Side-chain changes in a nanobody against a SUI1 domain-containing protein

The target was a SUI1 domain-containing protein from a Thermoplasmata archaeon.

Target sequence: MSPDEFDEILSALDRETARIRVRAEPRRYNKPATVISGFPPGVDLAETTRALKNRLATGGSVVDGEVYLQGDHRARIREELARLGFDPETIEISDAALPKRGRRG

Starting nanobody, numbered sequentially along the chain: EVQLVESGGGLVQPGGSLRLSCVGSGRTDSVNGMGWYRQAPGQEPEFLARILNGGITIYADSVKGRFTISRDLAKSTVYLQMDYLKPEDTAVYYCNARDGWSRTLAWGQGTQVTVSS

The predicted pose of the binder on its target:
């Protein structure tokens, strides 16, 4: 197999397995959380979370293979994941609306 | 453009260790991640490990715990430390540089690793 065929096969495999998904969820204290899932197998999620927390100046943790970040970071998360080296084309961000944070009632 | 040169392959006994090196040159400022792949005769290529620009590492399950990827940014070099080598690790090992997860900038020429008695 030539290097060019090699590269095309491996790139296709990477795209098929790397479906990073980002959503926001309502959480306590009227603050949303950003939840990131679908990282490729073998990614160091603890270090990934640490890097994102630093870049976004927020709290977060890893729970059951997902990264949780305080706040709704969907506007910035594609760029920040790209800075870490993840392919922005493999990232799908949910546009689902959340109840507004801070709404009276 | 980016050029990659692998080295460190060779013949080793089962249970032994090797450290592969991949030296990058040229326009390396666009590289966001570097990784290692291998192909044994008659088999499909296999992803082994990648280290991303932020230092995050990714390992295939088949090599986790035995192989360690690392880098020396000052030397534009990525390493693959391979421990507890088995005959089934015999393959040509390729270094790869990417601008992101899926866009390849370059492949190395490959370095042969042979694990046999």
């Amino acid at each position: 197999m030539s290097p060019d065929e090699f590269d095309e096969i491996l790139s296709a495999l990477d795209r098929e397995t790397a479906r990073i998904r980002v959503r926001a969820e309502p959480r306590r204290y009227n603050k949303p959380a950003t939840v990131i899932s679908g990282f490729p197998p073998g990614v160091d999620l603890a270090e990934t979370t640490r890097a994102l927390k630093n870049r976004l100046a927020t709290g977060g943790s890893v729970v059951d293979g997902e990264v949780y970040l305080q706040g709704d970071h969907r506007a910035r998360i594609r760029e920040e994941l790209a800075r870490l080296g993840f392919d922005p084309e493999t990232i799908e961000i949910s546009d689902a609306a959340l109840p507004k944070r801070g709404r009276r009632g | 453009e980016v050029q990659l040169v692998e080295s460190g392959g060779g013949l080793v006994q089962p249970g032994g260790s090797l450290r592969l090196s991949c030296v990058g040159s040229g326009r390396t400022d666009s590289v966001n991640g570097m990784g290692w792949y291998r192909q044994a005769p008659g088999q499909e290529p296999e992803f082994l490990a990648r280290i991303l620009n932020g230092g995050i590492t990714i390992y295939a399950d088949s090599v986790k715990g035995r192989f360690t990827i690392s880098r020396d940014l000052a030397k534009s070099t990525v390493y693959l430390q391979m421990d507890y080598l088995k005959p089934e690790d015999t393959a040509v090992y390729y270094c790869n540089a990417r601008d992101g997860w899926s866009r390849t900038l370059a492949w190395g020429q490959g370095t042969q690793v042979t694990v046999s008695s």

All structures and binding effects here were predicted rather than measured, and they may be mistaken.

Round 1. The variant with histidine in place of Gly100, in the binder's CDR3, showed reduced predicted binding. The glycine had made no steady contact with the target, and the variant could not be placed with confidence, so the contacts did not explain the loss. The starting design remained the reference.

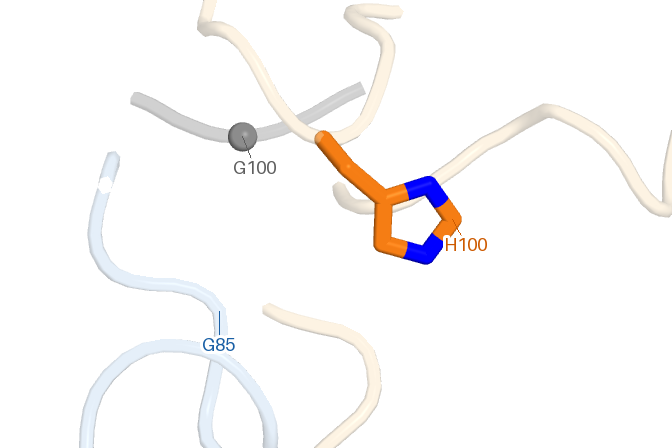
Histidine in place of Gly100 is shown with target Gly85, with the old side chain in gray, the new one in orange and target residues in blue. Here and below, any dashes link polar atoms that lie close in one sampled model; the description keeps to bonds found in a majority of the models.

Round 2. With arginine in place of Thr57, in CDR2, predicted binding stayed about where it was. Arginine kept the backbone-to-backbone hydrogen bond to target Asp44, and added a backbone hydrogen bond and a salt bridge to target Glu47. Exposed charges pair only at the cost of shedding water and immobilizing a flexible side chain, which may have cancelled the gain. The change was not kept.

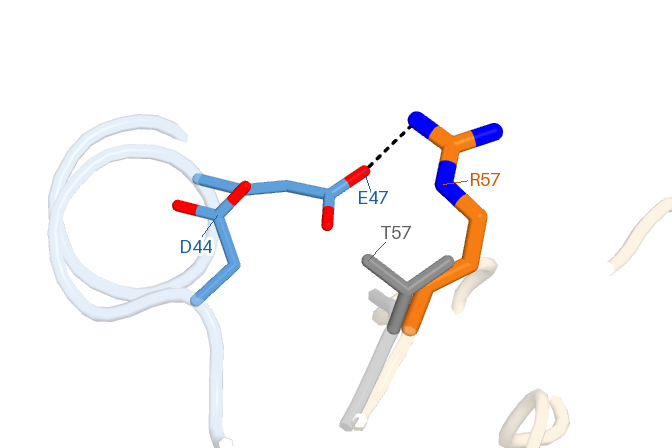
Arginine in place of Thr57 is shown with target Asp44 and Glu47.

Round 3. For glutamate in place of Ser102, in CDR3, the prediction was weaker binding. Serine had rested against target Arg15 and hydrogen-bonded to target Asp87, whereas the variant had no reliable pose. A carboxylate might have paired with the arginine, but it would also have set a negative charge near the aspartate and removed the hydroxyl donor. Serine stayed.

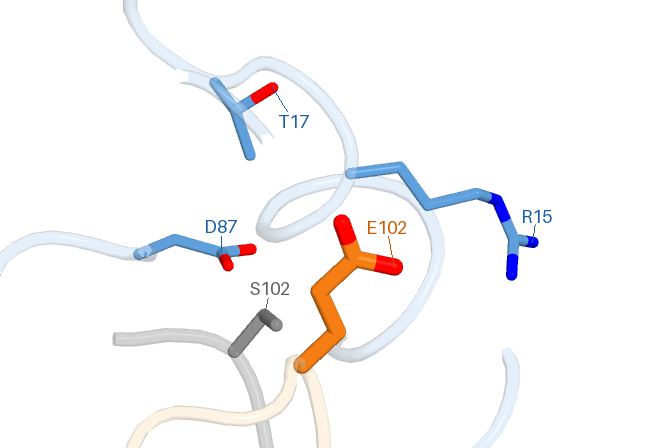
Glutamate in place of Ser102 is shown with target Arg15, Thr17 and Asp87.

Round 4. After glycine was put in place of Ser102, the binder was expected to bind more loosely. Its position on the target again became uncertain. Glycine brought neither charge nor bulk, so the simplest reading of both changes at this site was that serine's own contacts mattered, particularly the bond to target Asp87. The reference was unchanged.

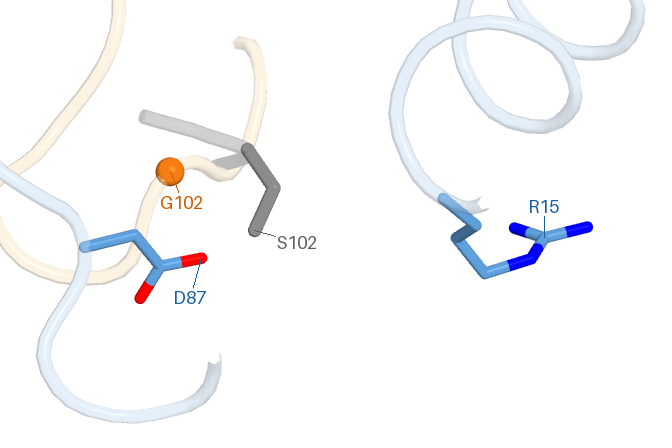
Glycine in place of Ser102 is shown with target Arg15 and Asp87.

Round 5. The variant with histidine in place of Trp101, in CDR3, showed greatly improved predicted binding. Tryptophan had lain against target Asp14, Ala18, Pro40, Phe86 and Asp87, while histidine only grazed Asp87, Pro88 and Glu89. The binder's Tyr37 also lost its hydrogen bond to target Asp14, and its Leu52 lost contact with target Leu84. These losses could not account for the gain, although the smaller ring may have let the rest of the binder settle more favorably. This variant became the reference.

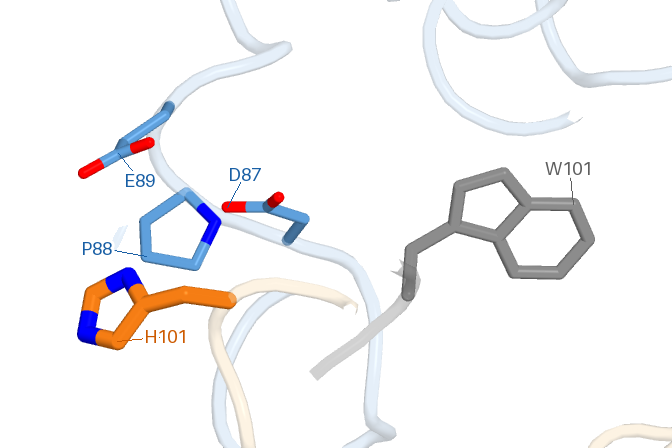
Histidine in place of Trp101 is shown with target Asp87, Pro88 and Glu89, with the old binder laid onto the new pose.

Round 6. When glycine was put in place of Ser102 in this new reference, predicted binding fell sharply. Serine's hydrogen bond to target Asp87 gave way to a marginal contact. The hydroxyl thus appeared valuable with either ring at position 101, though the flexibility of glycine may also have unsettled the loop. Serine was retained.

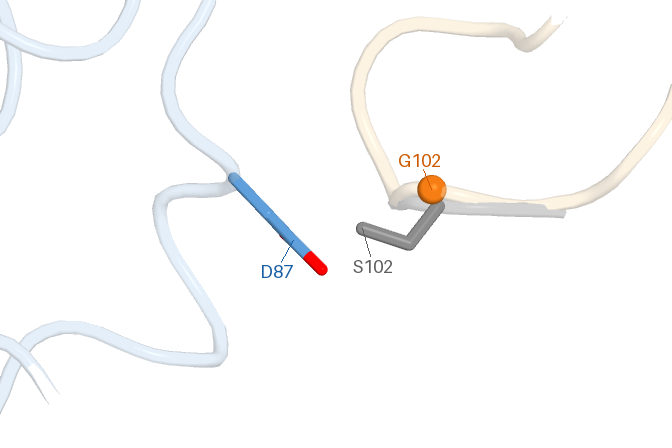
Glycine in place of Ser102 is shown with target Asp87.

Round 7. The computed verdict on asparagine in place of Arg50, in CDR2, was that binding was down. Arginine had formed a salt bridge with target Asp14 in the starting design, but it had no steady target contact in the current reference, and neither did asparagine. Direct contacts therefore gave no explanation, though a longer-range attraction to the acidic surface may have been lost. Arginine stayed.

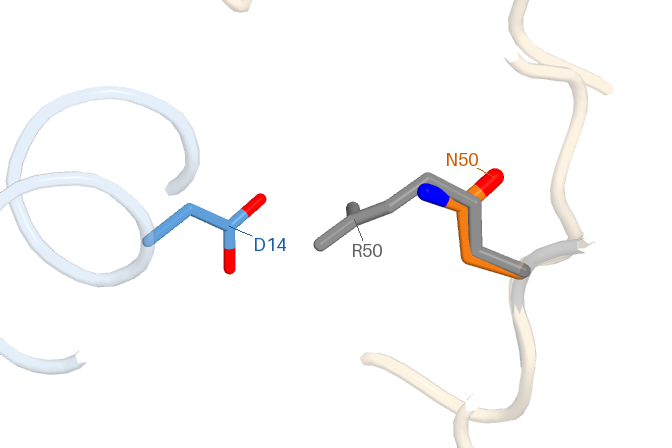
Asparagine in place of Arg50 is shown with target Asp14.

Round 8. With aspartate in place of Asn32, in CDR1, the binder was predicted to bind far more loosely. Asparagine had sat against Gly85 in a target loop, and the variant found no dependable pose. The two side chains are nearly the same size, which pointed to chemistry: a carboxylate cannot donate hydrogen bonds and is costly to bury against a backbone. The change was discarded.

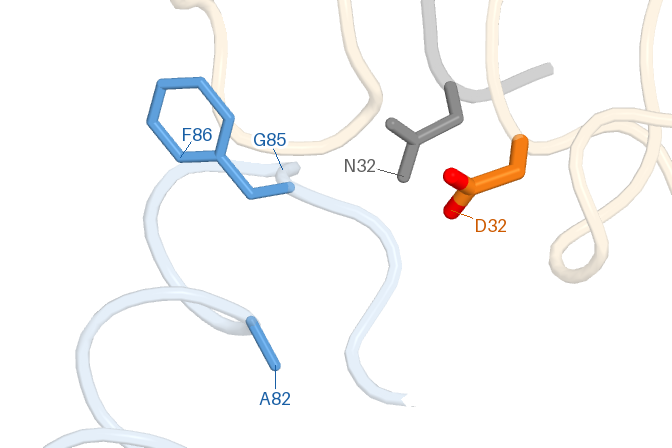
Aspartate in place of Asn32 is shown with target Ala82, Gly85 and Phe86.

Round 9. The variant with arginine in place of Ile56, in CDR2, showed greatly reduced predicted binding. Isoleucine had nestled against target Glu47 and Thr48, on a helix, and against Phe86, on a loop. With arginine, no trustworthy complex emerged. Despite the nearby glutamate, this site seemed to call for a compact nonpolar group rather than a long charged one, and isoleucine was kept.

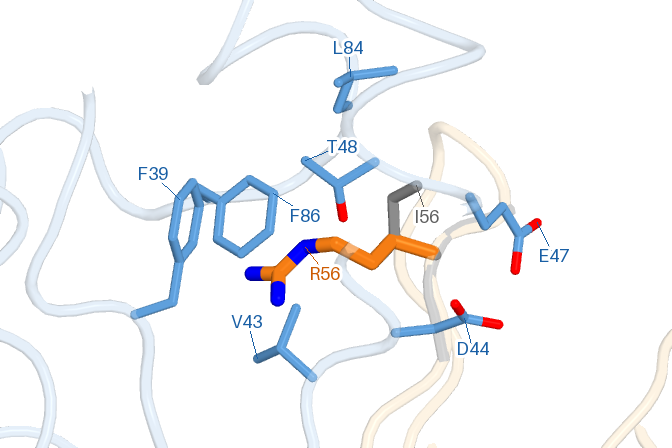
Arginine in place of Ile56 is shown with target Phe39, Val43, Asp44, Glu47, Thr48, Leu84 and Phe86, with the variant laid onto the earlier design's pose.

Round 10. When histidine was put in place of Thr57, predicted binding went up. The backbone pairing with target Asp44 persisted, and histidine added both a backbone hydrogen bond and a side-chain hydrogen bond to target Glu47. Arginine had reached the same residue without benefit, so contact with Glu47 was apparently not enough in itself. The shorter, stiffer histidine may have made it at less cost, although arginine had been tried only while Trp101 was present. This variant, carrying His57 and His101, became the reference.

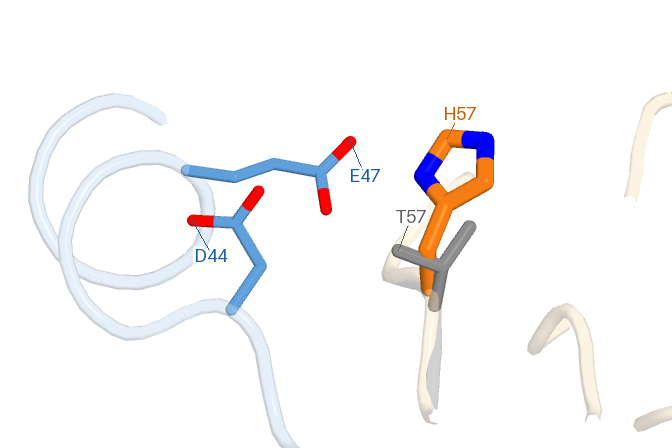
Histidine in place of Thr57 is shown with target Asp44 and Glu47.

Round 11. For serine in place of Gly55, in CDR2, the forecast was weaker binding. Both residues merely brushed target Glu47, so the contacts left the difference unexplained. Glycine can adopt backbone angles that strain other residues, and the CDR2 turn may have relied on this. Glycine stayed.

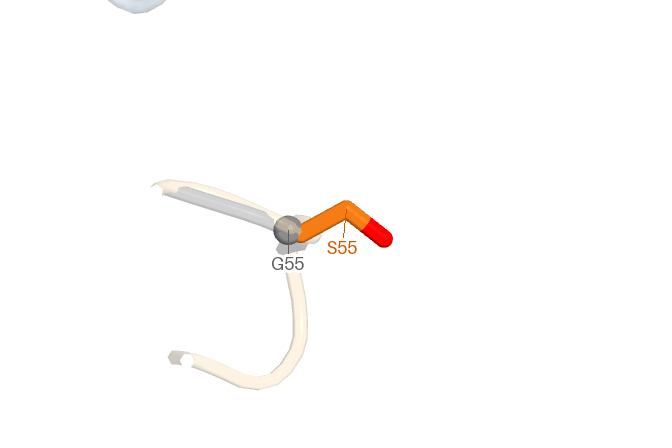
Serine in place of Gly55 is shown, with no target residue near enough to be drawn.

Round 12. After serine was put in place of Ile56, the binder was expected to bind much less tightly. The model no longer settled on a pose, and serine offered little to replace isoleucine's packing against target Glu47, Thr48 and Phe86. A small polar residue had now fared as poorly as a large charged one, which supported a need for nonpolar bulk. The reference stood.

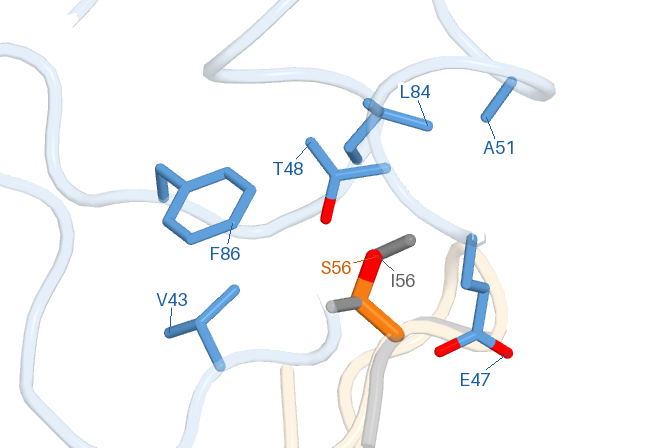
Serine in place of Ile56 is shown with target Val43, Glu47, Thr48, Ala51, Leu84 and Phe86, with the variant laid onto the earlier design's pose.

Round 13. The variant with arginine in place of Gly54, in CDR2, showed a large drop in predicted binding. Glycine had formed a backbone-to-backbone hydrogen bond with target Leu84, at the end of a helix, while the variant's placement was unreliable. Such a bond requires the two main chains to approach closely, and a long side chain probably crowded that approach or distorted the turn. Glycine was retained.

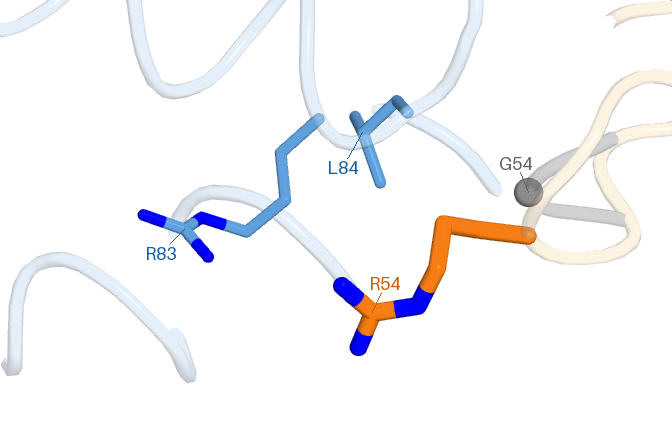
Arginine in place of Gly54 is shown with target Arg83 and Leu84.

Round 14. With threonine in place of Ile58, in CDR2, predicted binding went down steeply. Isoleucine had covered target Gly42 and Val43, and no well-defined complex was obtained without it. Threonine is similarly branched but smaller and more polar, so it probably gave up nonpolar contact with the loop to which the binder's residues 57 and 59 were bonded. The change was set aside.

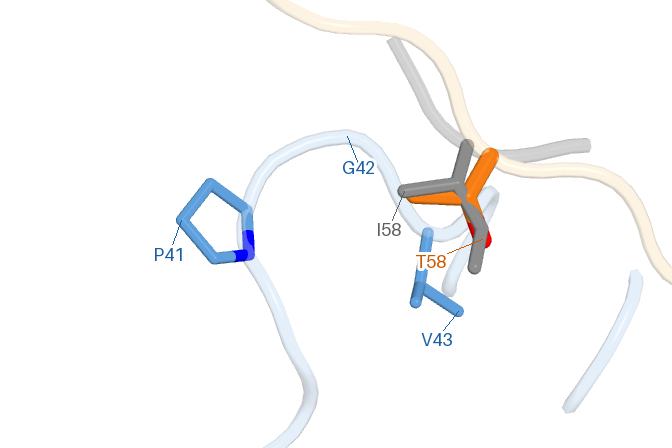
Threonine in place of Ile58 is shown with target Pro41, Gly42 and Val43.

Round 15. The prediction for tyrosine in place of Leu52, in CDR2, was much weaker binding. Leucine had fitted against target Gly85 and Phe86, but the variant could not be positioned with any certainty. An aromatic ring can suit a neighboring phenylalanine, yet here the longer, rigid side chain and its hydroxyl may have found no room. Leucine stayed.

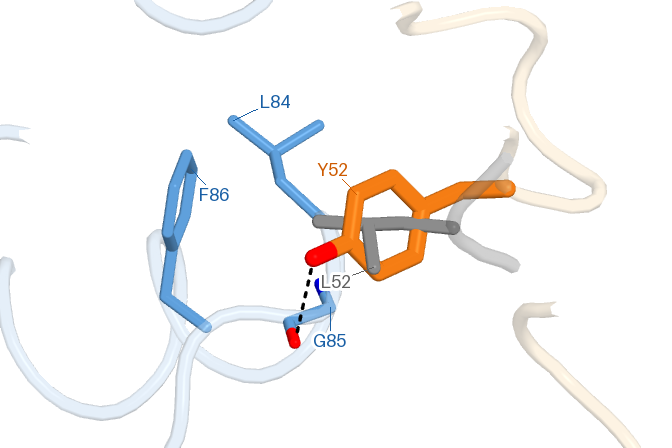
Tyrosine in place of Leu52 is shown with target Leu84, Gly85 and Phe86.

Round 16. After proline was put in place of Gly100, the binder was expected to bind much as before. Glycine had lightly touched target Phe86, Asp87 and Pro88. Proline skimmed only Asp87 and Pro88, and the binder's Ser102 lost its hydrogen bond to Asp87. A stiffer loop may have offset that loss, but the contacts did not establish this. Position 100 thus tolerated a compact ring here, though it had not tolerated histidine in the starting design. The change was not adopted.

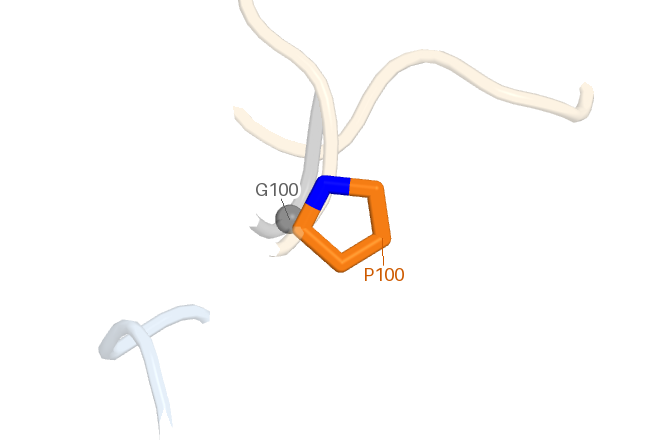
Proline in place of Gly100 is shown, with no target residue close enough to be drawn.

The best design overall was the reference from round 10, with histidine in place of both Thr57 and Trp101. It was predicted to bind far better than the starting design, and its modelled interface was of moderate confidence.

Final sequence: EVQLVESGGGLVQPGGSLRLSCVGSGRTDSVNGMGWYRQAPGQEPEFLARILNGGIHIYADSVKGRFTISRDLAKSTVYLQMDYLKPEDTAVYYCNARDGHSRTLAWGQGTQVTVSS

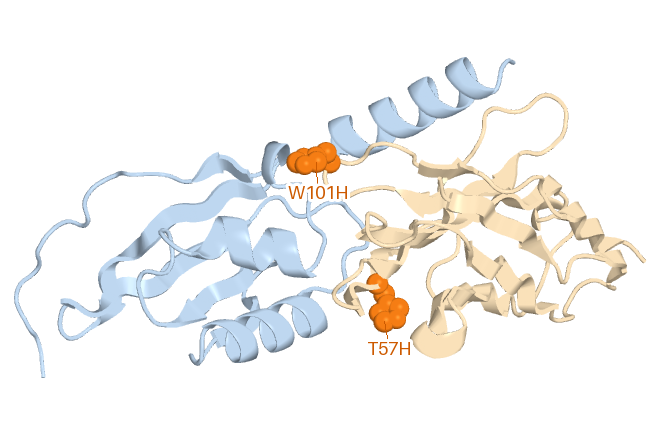
The whole final complex is shown with the target in pale blue, the binder in pale orange and the side chains that differ from the start as orange spheres.

The predictions favored a binder whose CDR2 fitted closely against the target's loops at Gly42 to Asp44 and at Gly85 and Phe86. Aliphatic side chains suited binder positions 52, 56 and 58, and glycine suited 54 and 55. Residues 54, 57 and 59 supplied backbone hydrogen bonds to target Leu84, Asp44 and Gly42, respectively, and histidine at 57 also engaged Glu47. Elsewhere, the favored choices were a neutral amide at 32, arginine at 50, histidine rather than tryptophan at 101, and a serine hydroxyl at 102 within reach of target Asp87.

The rest of the modelled interface lay along the target's first helix. The binder's Tyr37, Gln39, Pro45 and Trp107 together covered target Phe6 and Leu10, while Thr104 and Trp107 hydrogen-bonded to target Asp7. Target Asp14 held a salt bridge with Arg98 and, once again, a hydrogen bond with Tyr37. None of these positions was varied, so their individual importance was untested.

The predictions weighed against negative charge at binder positions 32 and 102, glycine at 102, polar replacements for either isoleucine, and added bulk at 52, 54 or 55. Although the target surface was rich in acidic residues, none of the newly introduced arginines improved predicted binding, and close fit appeared to count for more than added charge.